# A nanobody against the glycine cleavage system H protein

Target, the bacterial glycine cleavage system H protein: MSQTRFTEDHEWIKTEGDGPATVGITPYAAEQLGDVVFVELPEVGKSFKKGDEIAVVESVKAASEIYAPVSGKVVEVNGALEDAPGKVNEDAHGAGWFFKLEVADASELDALMDEAAYQKHVD

Starting nanobody, numbered sequentially along the chain: EVQLVESGGGLVQPGGSLRLSCAASGYTFSIHFVGWYRQAPGKGREFVAAILRGGRTVYADSVKGRFTISRDNSKNTVYLQMNSLRAEDTAVYYCAAALRRFGGPDYWGQGTQVTVSS

A model of the two together, with the target as the first chain:
Amino acid sequence: MSQTRFTEDHEWIKTEGDGPATVGITPYAAEQLGDVVFVELPEVGKSFKKGDEIAVVESVKAASEIYAPVSGKVVEVNGALEDAPGKVNEDAHGAGWFFKLEVADASELDALMDEAAYQKHVD
Amino acid sequence: EVQLVESGGGLVQPGGSLRLSCAASGYTFSIHFVGWYRQAPGKGREFVAAILRGGRTVYADSVKGRFTISRDNSKNTVYLQMNSLRAEDTAVYYCAAALRRFGGPDYWGQGTQVTVSS
């Protein structure tokens, strides 16, 4: 079964069974940034702890670090964002995904917000 | 609570250089980036450069290779070194700080004028 969890900092992480988890930023975050023009993705094979800087997103008006929502190893990155970073604005939960993690500690997912809690967080 | 004071603006010939400073006071640990924005007469305010909390730097395409942003944490000061200045760089330059990771700046300085003219 798929499940999506959210950080207070507007990262989403989606799990589908035992496979790697997919990570991106929410439509709210993409709207706050404006038109995304560049995404710096992590190196495949590198491990990160929850809260580590793992990516950077740049827009026409701002830039921000993206933090790892849980501890894990990067197993895939969305190479399409090199040519089409605007997918982050157009389809943040779909084609705008950033990277996939092999989750190191599944209990860290339980501490994140579900969709209902996240909607209250952003109003 | 955060106050930003710009300095270093002035009149310079095309091809010249200026260094802007942005001194922060009342600084909080939660600032995510400090950046420079500029506004030419009759135009909207546009992004120039930023330095993120982790030290990464970001530049608008129009200034890449000519401008360099840097930070001295011991002085709570951010600098913008502007080289190879052009007439189109003429603007009021504002220092800005963001407390939110994805939103625009929360605090703004009063601005410093940069004029590039013969």
């Amino acid at each position: 079964m798929s499940q999506t969890r959210f950080t207070e900092d507007h990262e989403w992480i989606k799990t589908e069974g035992d496979g790697p988890a997919t990570v991106g930023i929410t439509p709210y975050a993409a709207e706050q940034l404006g038109d995304v023009v560049f995404v710096e993705l992590p190196e495949v094979g590198k491990s990160f702890k929850k809260g580590d800087e793992i990516a950077v997103v740049e827009s026409v008006k701002a830039a921000s670090e993206i933090y790892a929502p849980v501890s894990g190893k990067v197993v895939e990155v969305n190479g399409a964002l090199e040519d089409a970073p605007g997918k982050v604005n157009e389809d943040a939960h779909g084609a705008g995904w950033f990277f996939k993690l092999e989750v190191a500690d599944a209990s860290e997912l339980d501490a994140l917000m579900d969709e209902a809690a996240y909607q209250k967080h952003v109003d | 609570e955060v106050q930003l004071v710009e300095s270093g603006g002035g009149l310079v010939q095309p091809g010249g250089s200026l260094r802007l400073s942005c001194a922060a006071s009342g600084y909080t640990f939660s600032i995510h980036f400090v950046g420079w924005y500029r506004q030419a007469p009759g135009k909207g305010r546009e992004f120039v450069a930023a330095i993120l909390r982790g030290g990464r730097t970001v530049y608008a395409d129009s200034v890449k290779g000519r401008f360099t942003i840097s930070r001295d944490n011991s002085k709570n000061t951010v600098y913008l070194q502007m080289n190879s200045l052009r007439a189109e760089d003429t603007a009021v330059y504002y220092c800005a700080a963001a407390l939110r990771r994805f939103g625009g700046p929360d605090y703004w300085g009063q601005g410093t004028q940069v004029t590039v003219s013969s």

Nothing here was measured: all structures and effects on binding are computed predictions.

## 1. R56->H and V58->T

Both swaps lie in the binder's CDR2. R56 forms salt bridges with the target's E40 and E53 and leans on its V56, while V58 rests against target E58 and A63.

This variant is predicted to bind better than the starting design and becomes the reference, the design to beat. The salt bridges go, as does a backbone hydrogen bond from binder R101 to target S64. However, H56 and T58 keep the other contacts, and both hydrogen-bond to target E58. Giving that carboxylate polar partners may be worth more than salt bridges exposed to water.

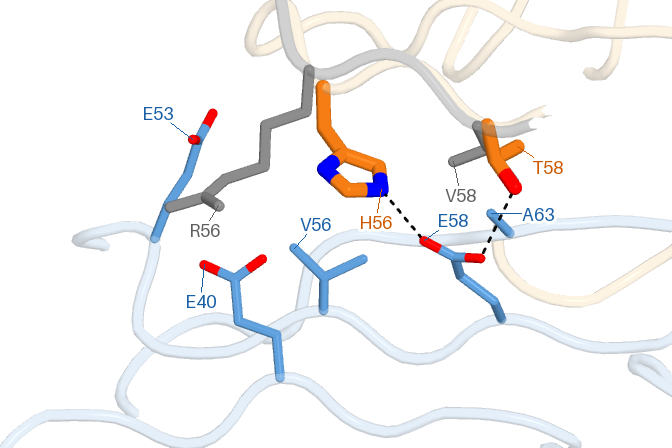
R56->H and V58->T, old side chains in gray and new in orange, with target E40, E53, V56, E58 and A63 in blue. These views use one predicted model apiece and draw its polar contacts as dashes; a bond that most other predictions lack is treated as absent in the text.

## 2. F33->M and F102->H

In CDR1, F33 touches the target's A62. In CDR3, F102 lies against a largely nonpolar patch made of target H10, I25, A29, L33, V57, S64 and I66, with a backbone hydrogen bond to L33.

Once these swaps are introduced, the binder is modelled as tighter, and both enter the reference. M33 still touches A62. H102 covers less of the patch and gives up the bond to L33, but hydrogen-bonds to target E11, S64 and the D9 backbone; binder R101 loses a bond to S64. Satisfying the patch's polar rim may help, although the gain could equally come from methionine.

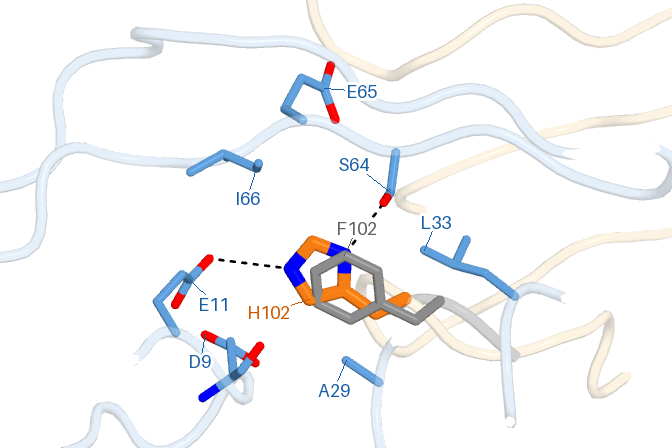
F102->H with target D9, E11, A29, L33, S64 and I66.

## 3. L52->W and T57->H

In CDR2, L52 lies along the target strand at A63, S64 and E65, while T57 only grazes target E58.

If these swaps were made, binding would probably be severely compromised, so neither is kept. The model cannot place the variant reliably. Tryptophan may be too bulky to lie against the strand, though histidine could also contribute.

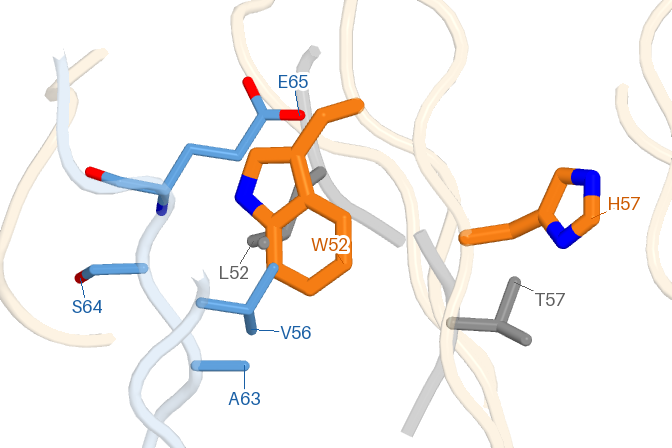
L52->W and T57->H with target V56, A63, S64 and E65.

## 4. L52->M and R53->I

The binder's L52 covers target A63 to E65, and its neighbor R53 hydrogen-bonds to E65 through its backbone.

The computed verdict is a large loss, and the reference stands. No dependable binding mode emerges. Flexible methionine may fit the strand less well than leucine, or β-branched isoleucine may strain the loop.

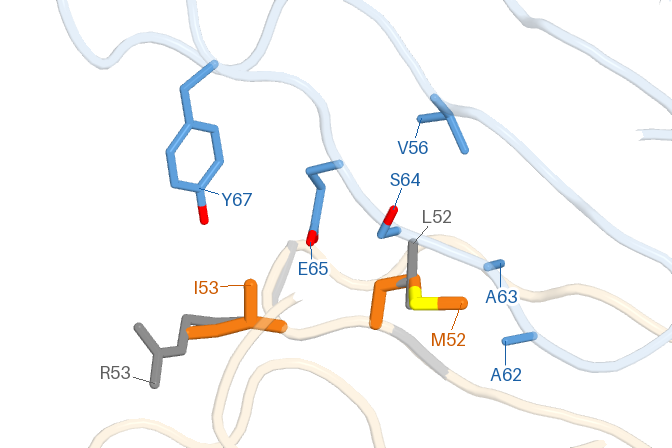
L52->M and R53->I, laid onto the reference's pose, with target V56, A62, A63, S64, E65 and Y67.

## 5. H102->L and G104->F

In CDR3, H102 sits on target I25, A29, L33 and I66 while hydrogen-bonding to D9, E11 and S64. G104 just brushes target Q32.

This variant is predicted to be a far better binder and becomes the reference. L102 trades histidine's side-chain hydrogen bonds for a fit against target H10, I25, A29, S64 and I66, with its backbone bonded to S64. F104 lies against target K61, whose long aliphatic stem suits an aromatic ring. Burying nonpolar surface probably drives the gain, but the share of each swap is unknown.

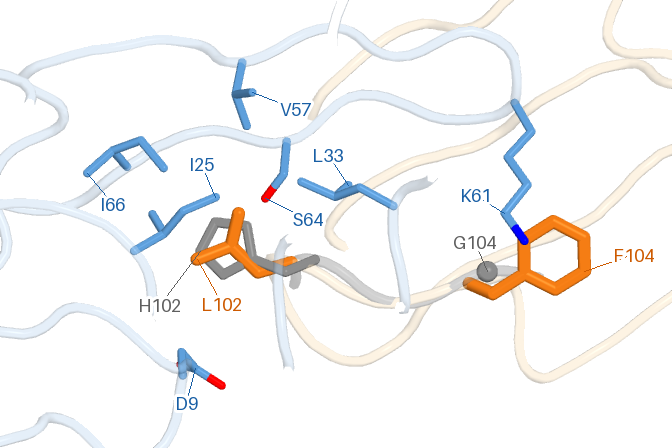
H102->L and G104->F with target I25, L33, V57, K61, S64 and I66.

## 6. L52->R and R100->N

The binder's L52 rests on the target's A63 to E65 strand. R100, in CDR3, makes only glancing contact with target D9 and H121.

With these swaps the binder is expected to be much weaker, and they are dropped. Its position on the target becomes uncertain. Despite the acidic surroundings, a long, charged arginine may be ill suited to leucine's close-fitting site, and removing the charge at 100 could add to the cost.

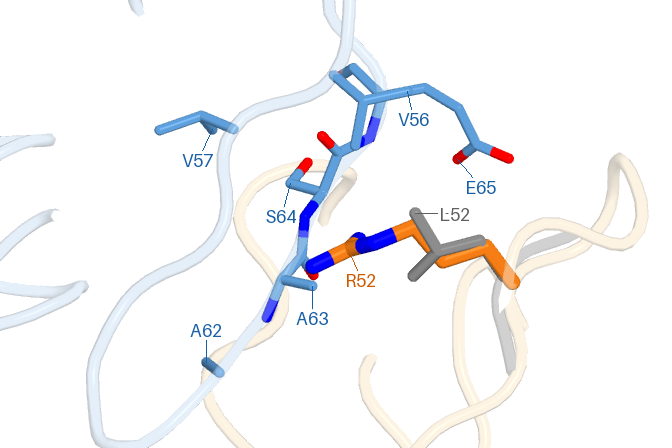
L52->R, laid onto the reference's pose, with target V56, A62, A63, S64 and E65.

## 7. R53->E and R101->T

The binder's R53 offers a backbone hydrogen bond to target E65. R101, in CDR3, forms salt bridges with target D9 and E11, lies against D9, E65 and Y67, and bonds to the E65 backbone.

These swaps would probably impair binding badly, and the reference is unchanged. E53 preserves the backbone bond, but T101 touches only Y67. The lost salt bridges are a likely cause, perhaps compounded by bringing a glutamate near an acidic surface.

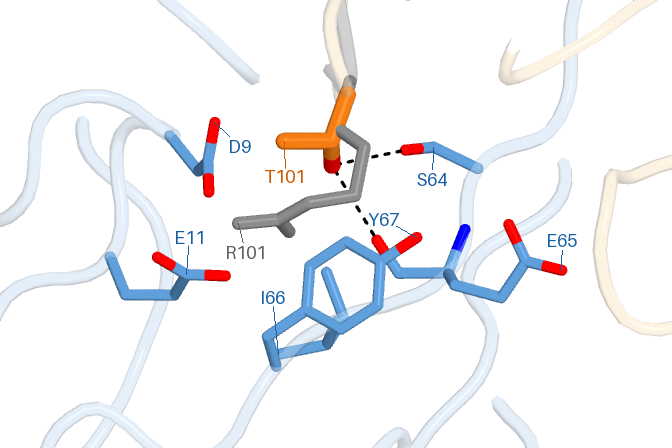
R101->T with target D9, E11, E65 and Y67.

## 8. H32->R and F104->V

H32, in CDR1, rests against the target's Y67, and binder F104 against its K61.

The prediction is a heavy loss, so both swaps are discarded. R32 hardly reaches Y67, and V104 meets target Q32 instead of K61. Binder M33 also loses target A62 and A63, and binder L102 loses I25. The two rings may help seat the neighboring residues as well as making contacts of their own.

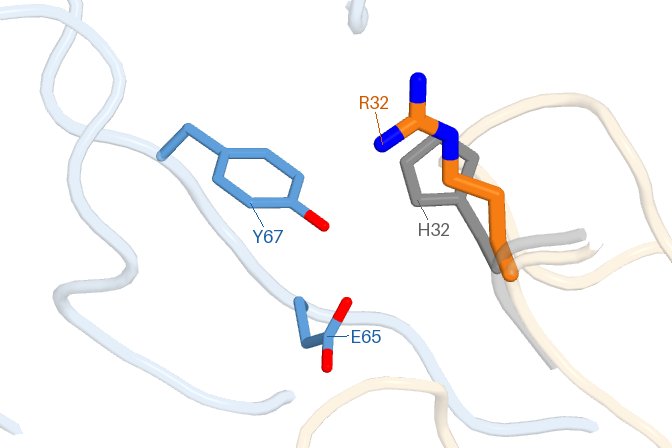
H32->R with target E65 and Y67.

## 9. M33->S and F104->E

In the reference, binder M33 covers target A62 and A63, next to the K61 contacted by binder F104.

The variant is modelled as a far worse binder and is set aside. It has no trustworthy placement. Serine is probably too short to cover the alanines, and glutamate, though opposite in charge to K61, offers little nonpolar surface for the lysine's stem.

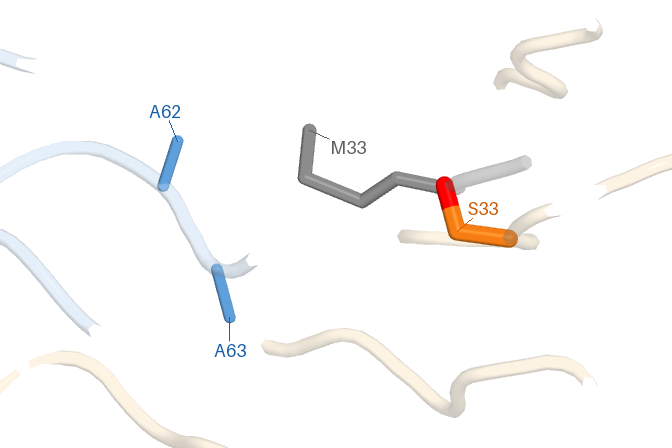
M33->S with target A62 and A63.

## 10. L52->N and L102->V

Binder L52 lies along target A63 to E65, while L102 occupies the patch around target I25, A29 and I66.

Once both leucines are replaced, predicted binding is much weaker, and the reference stays. The model settles on no convincing complex. Asparagine is near leucine in size but polar, and valine is shorter, so either could weaken a nonpolar contact.

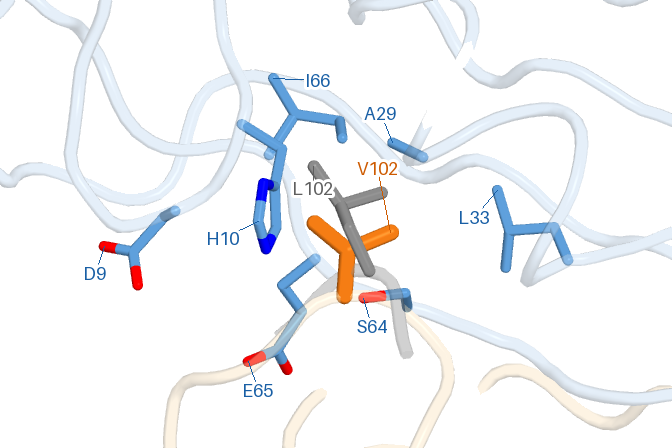
L102->V with target H10, A29, L33, S64 and I66.

## 11. L52->I and G54->T

In CDR2, L52 contacts target A63 to E65, and the backbone of G54 hydrogen-bonds to E65.

Binding would probably suffer greatly from these swaps, which are not retained. I52 keeps leucine's contacts and adds target V56; T54 keeps the backbone bond and touches target E53 and E65. Binder F47 gains target V60, while binder H32 loses Y67. These contacts do not explain so large a drop, but the loop may need a backbone shape that glycine adopts more easily.

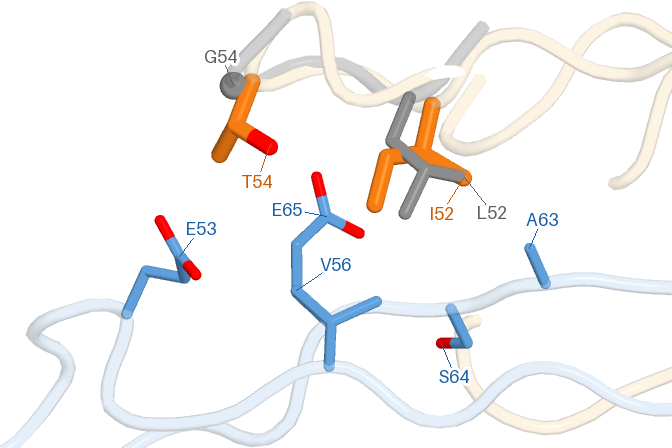
L52->I and G54->T with target E53, V56, A63, S64 and E65.

## 12. M33->L and F104->T

Binder M33 and F104 meet adjoining target residues, the former A62 and A63, the latter K61.

The computed result is a steep loss, leaving the reference in place. No reliable arrangement is found. Leucine is nonpolar but lacks methionine's slender reach, and threonine probably cannot cover the lysine as a ring does.

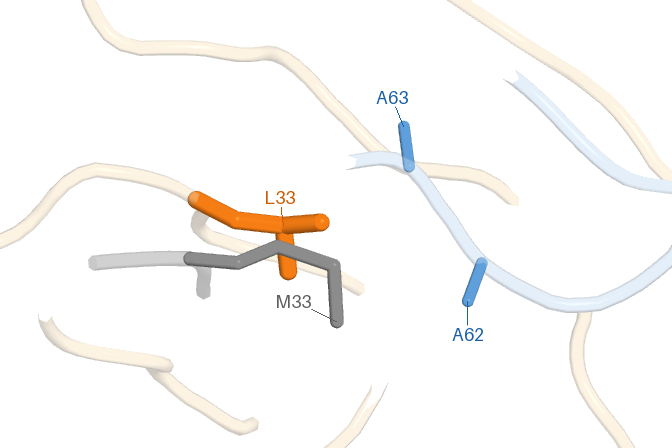
M33->L with target A62 and A63.

## 13. T58->L and L102->F

Binder T58 touches and hydrogen-bonds to target E58. Binder L102 sits in the nonpolar patch, its backbone bonded to target S64.

This variant is predicted to bind far less well and is not carried forward. L58 touches E58 and A63 but has no hydroxyl to offer. F102 spreads further, reaching target L33 and V57, yet lacks the S64 bond, and binder H32 and M33 lose their contacts. The larger ring may shift the nanobody enough to lift CDR1, though the missing bond to E58 could also matter.

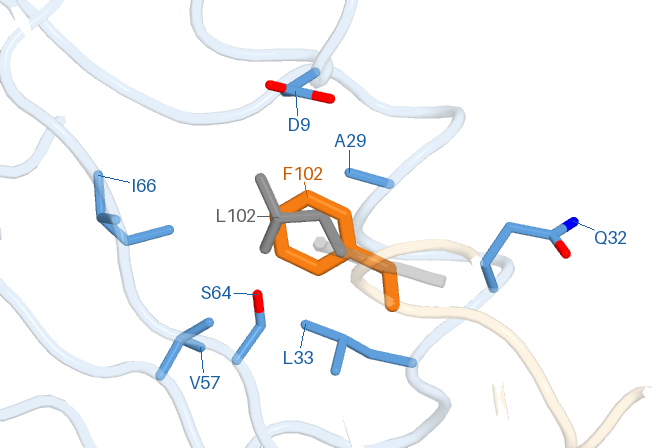
L102->F with target A29, L33, V57, S64 and I66.

## 14. R101->N and L102->G

In CDR3, R101 pairs with the target's D9 and E11, and L102 covers its H10, I25, A29, S64 and I66.

With these swaps the binder is expected to weaken sharply, so the reference holds. N101 touches target D9 and Y67 and hydrogen-bonds to S64 and the E65 backbone, but forms no salt bridge. G102 keeps only the backbone bond to S64, and binder M33 loses A63. Hydrogen bonds apparently cannot make up for losing both charge pairing and nonpolar cover.

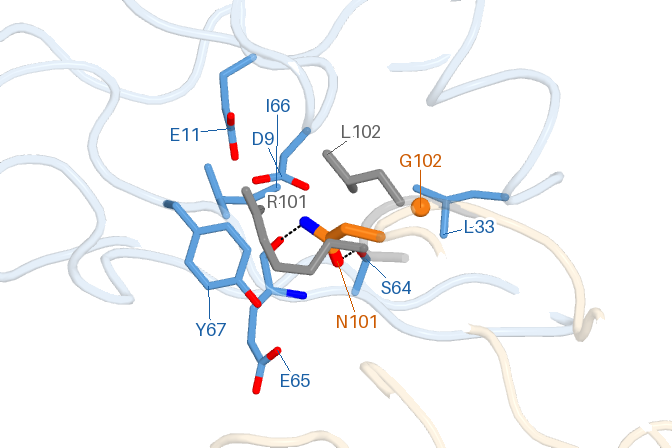
R101->N and L102->G with target D9, E11, L33, S64, E65, I66 and Y67.

## 15. G54->N and R100->Q

Binder G54 bonds through its backbone to target E65, while binder R100 skims target D9 and H121.

If these swaps were made, binding would probably be much poorer, and neither is adopted. N54 keeps the backbone bond, touches target E53 and E65, and adds a hydrogen bond to E53. Q100 makes no lasting contact. The contacts alone do not account for the loss; glycine's flexibility or arginine's longer-range attraction to the acidic target may be missed.

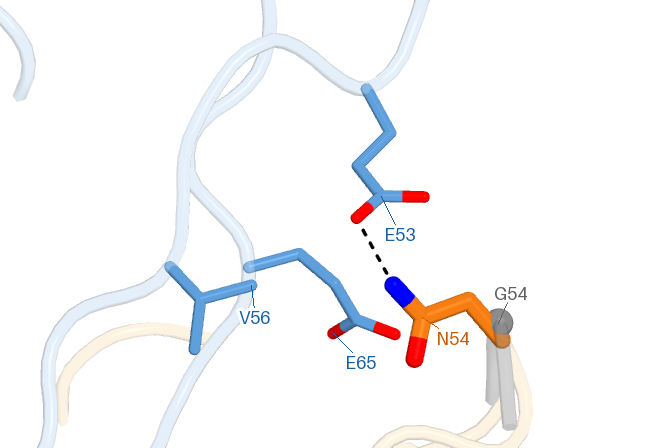
G54->N with target E53, V56 and E65.

## 16. L52->V and R101->Y

The binder's L52 follows target A63 to E65, and its R101 bridges to target D9 and E11.

The predicted verdict is a large loss, and the reference is retained. V52 touches the same residues as leucine, but Y101 only grazes target E8, D9, H10 and S64. Binder H56 gains a hydrogen bond to target E40, while binder M33 loses both alanines. The likeliest explanation is that an uncharged ring cannot replace arginine among the carboxylates.

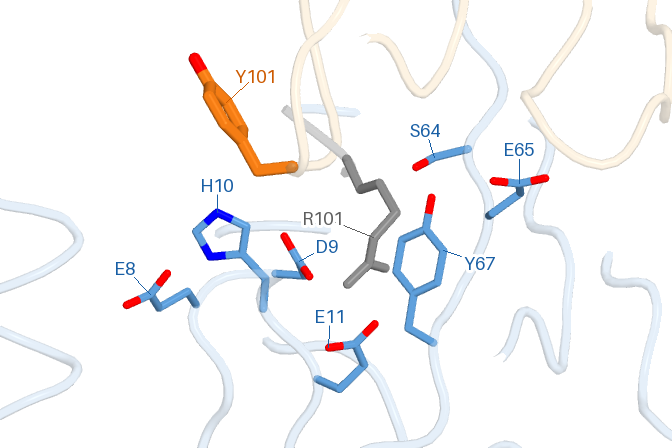
R101->Y with target E8, D9, H10, E11 and S64.

## 17. L52->N and F104->Y

Binder L52 contacts the target strand from A63 to E65, and binder F104 lies against target K61.

The variant is computed to be a far worse binder and is dropped. The model cannot say with confidence where it sits, as in variant 10, which also carries N52. That points toward the polar amide at 52, without clearing tyrosine's added hydroxyl.

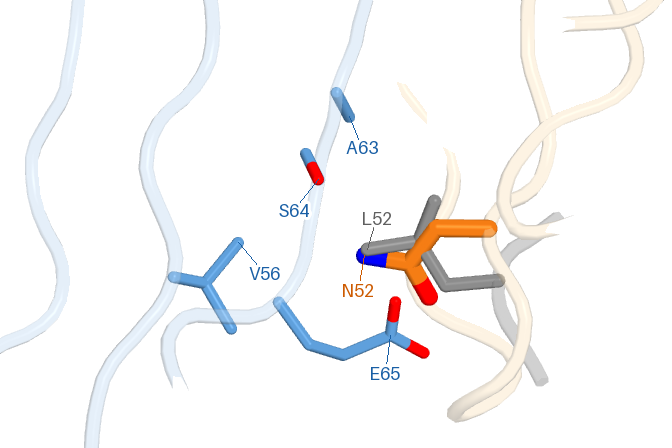
L52->N with target V56, A63, S64 and E65.

## 18. R53->Y and L102->I

Binder R53 has a backbone bond to target E65, and binder L102 has one to target S64 alongside its nonpolar contacts.

Once these swaps are introduced, modelled binding is far weaker, and the reference stands. Y53 scarcely meets E65, and I102 gains target L33 but loses I25 and the S64 bond. Binder R101 shifts from E65 to a backbone bond with S64, while binder T58 gains target A63 and M33 loses it. Together the swaps appear to disturb how the loops line up along the strand.

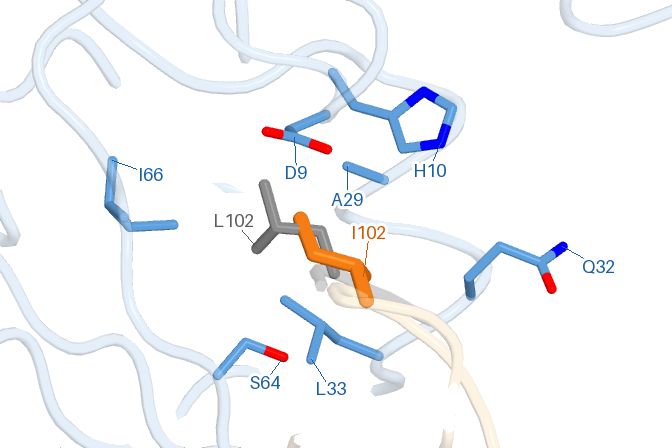
L102->I with target H10, A29, L33, S64 and I66.

## The resulting design

Variant 5 is the best overall, with a confidently modelled interface and far better predicted binding than the start. It carries F33->M, R56->H, V58->T, F102->L and G104->F.

Final sequence: EVQLVESGGGLVQPGGSLRLSCAASGYTFSIHMVGWYRQAPGKGREFVAAILRGGHTTYADSVKGRFTISRDNSKNTVYLQMNSLRAEDTAVYYCAAALRRLGFPDYWGQGTQVTVSS

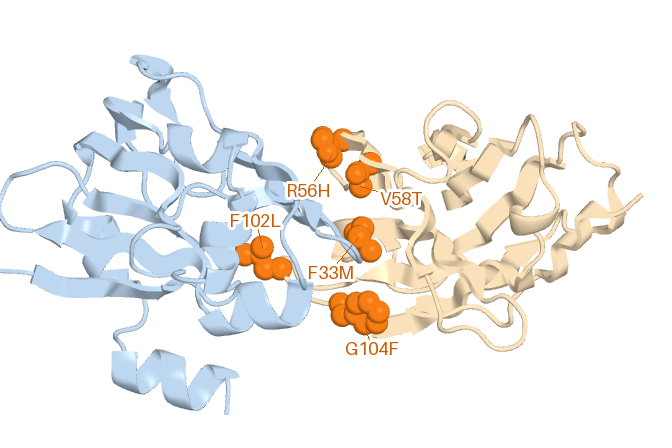
The whole final complex, target in pale blue and binder in pale orange, with side chains that differ from the start as orange spheres.

## What the predictions favor

The interface centers on the target's K61 to Y67 stretch. Since every variant pairs two swaps, preferences at single positions remain inferences.

In CDR3, the predictions favor arginine at 101 for target D9 and E11, leucine at 102 for the patch around target I25, A29 and I66, and phenylalanine at 104 against target K61. In CDR2, they favor leucine at 52 along the strand, R53 and G54 with their backbones bonded to target E65, and polar H56 and T58 facing target E58. In CDR1, H32 meets target Y67 and slender M33 covers target A62 and A63. Framework Y37 and F47 add contacts to target K61.

The predictions argue against removing the positive charge at binder 100 or 101, adding a side chain at 54, or putting a small or polar residue at 104. Even conservative replacements for the leucines at 52 and 102 appear only in variants expected to bind much worse than the final design, so shape seems to matter as much as nonpolar character. Extra contacts at one position are best avoided when they cost the fit of the other loops.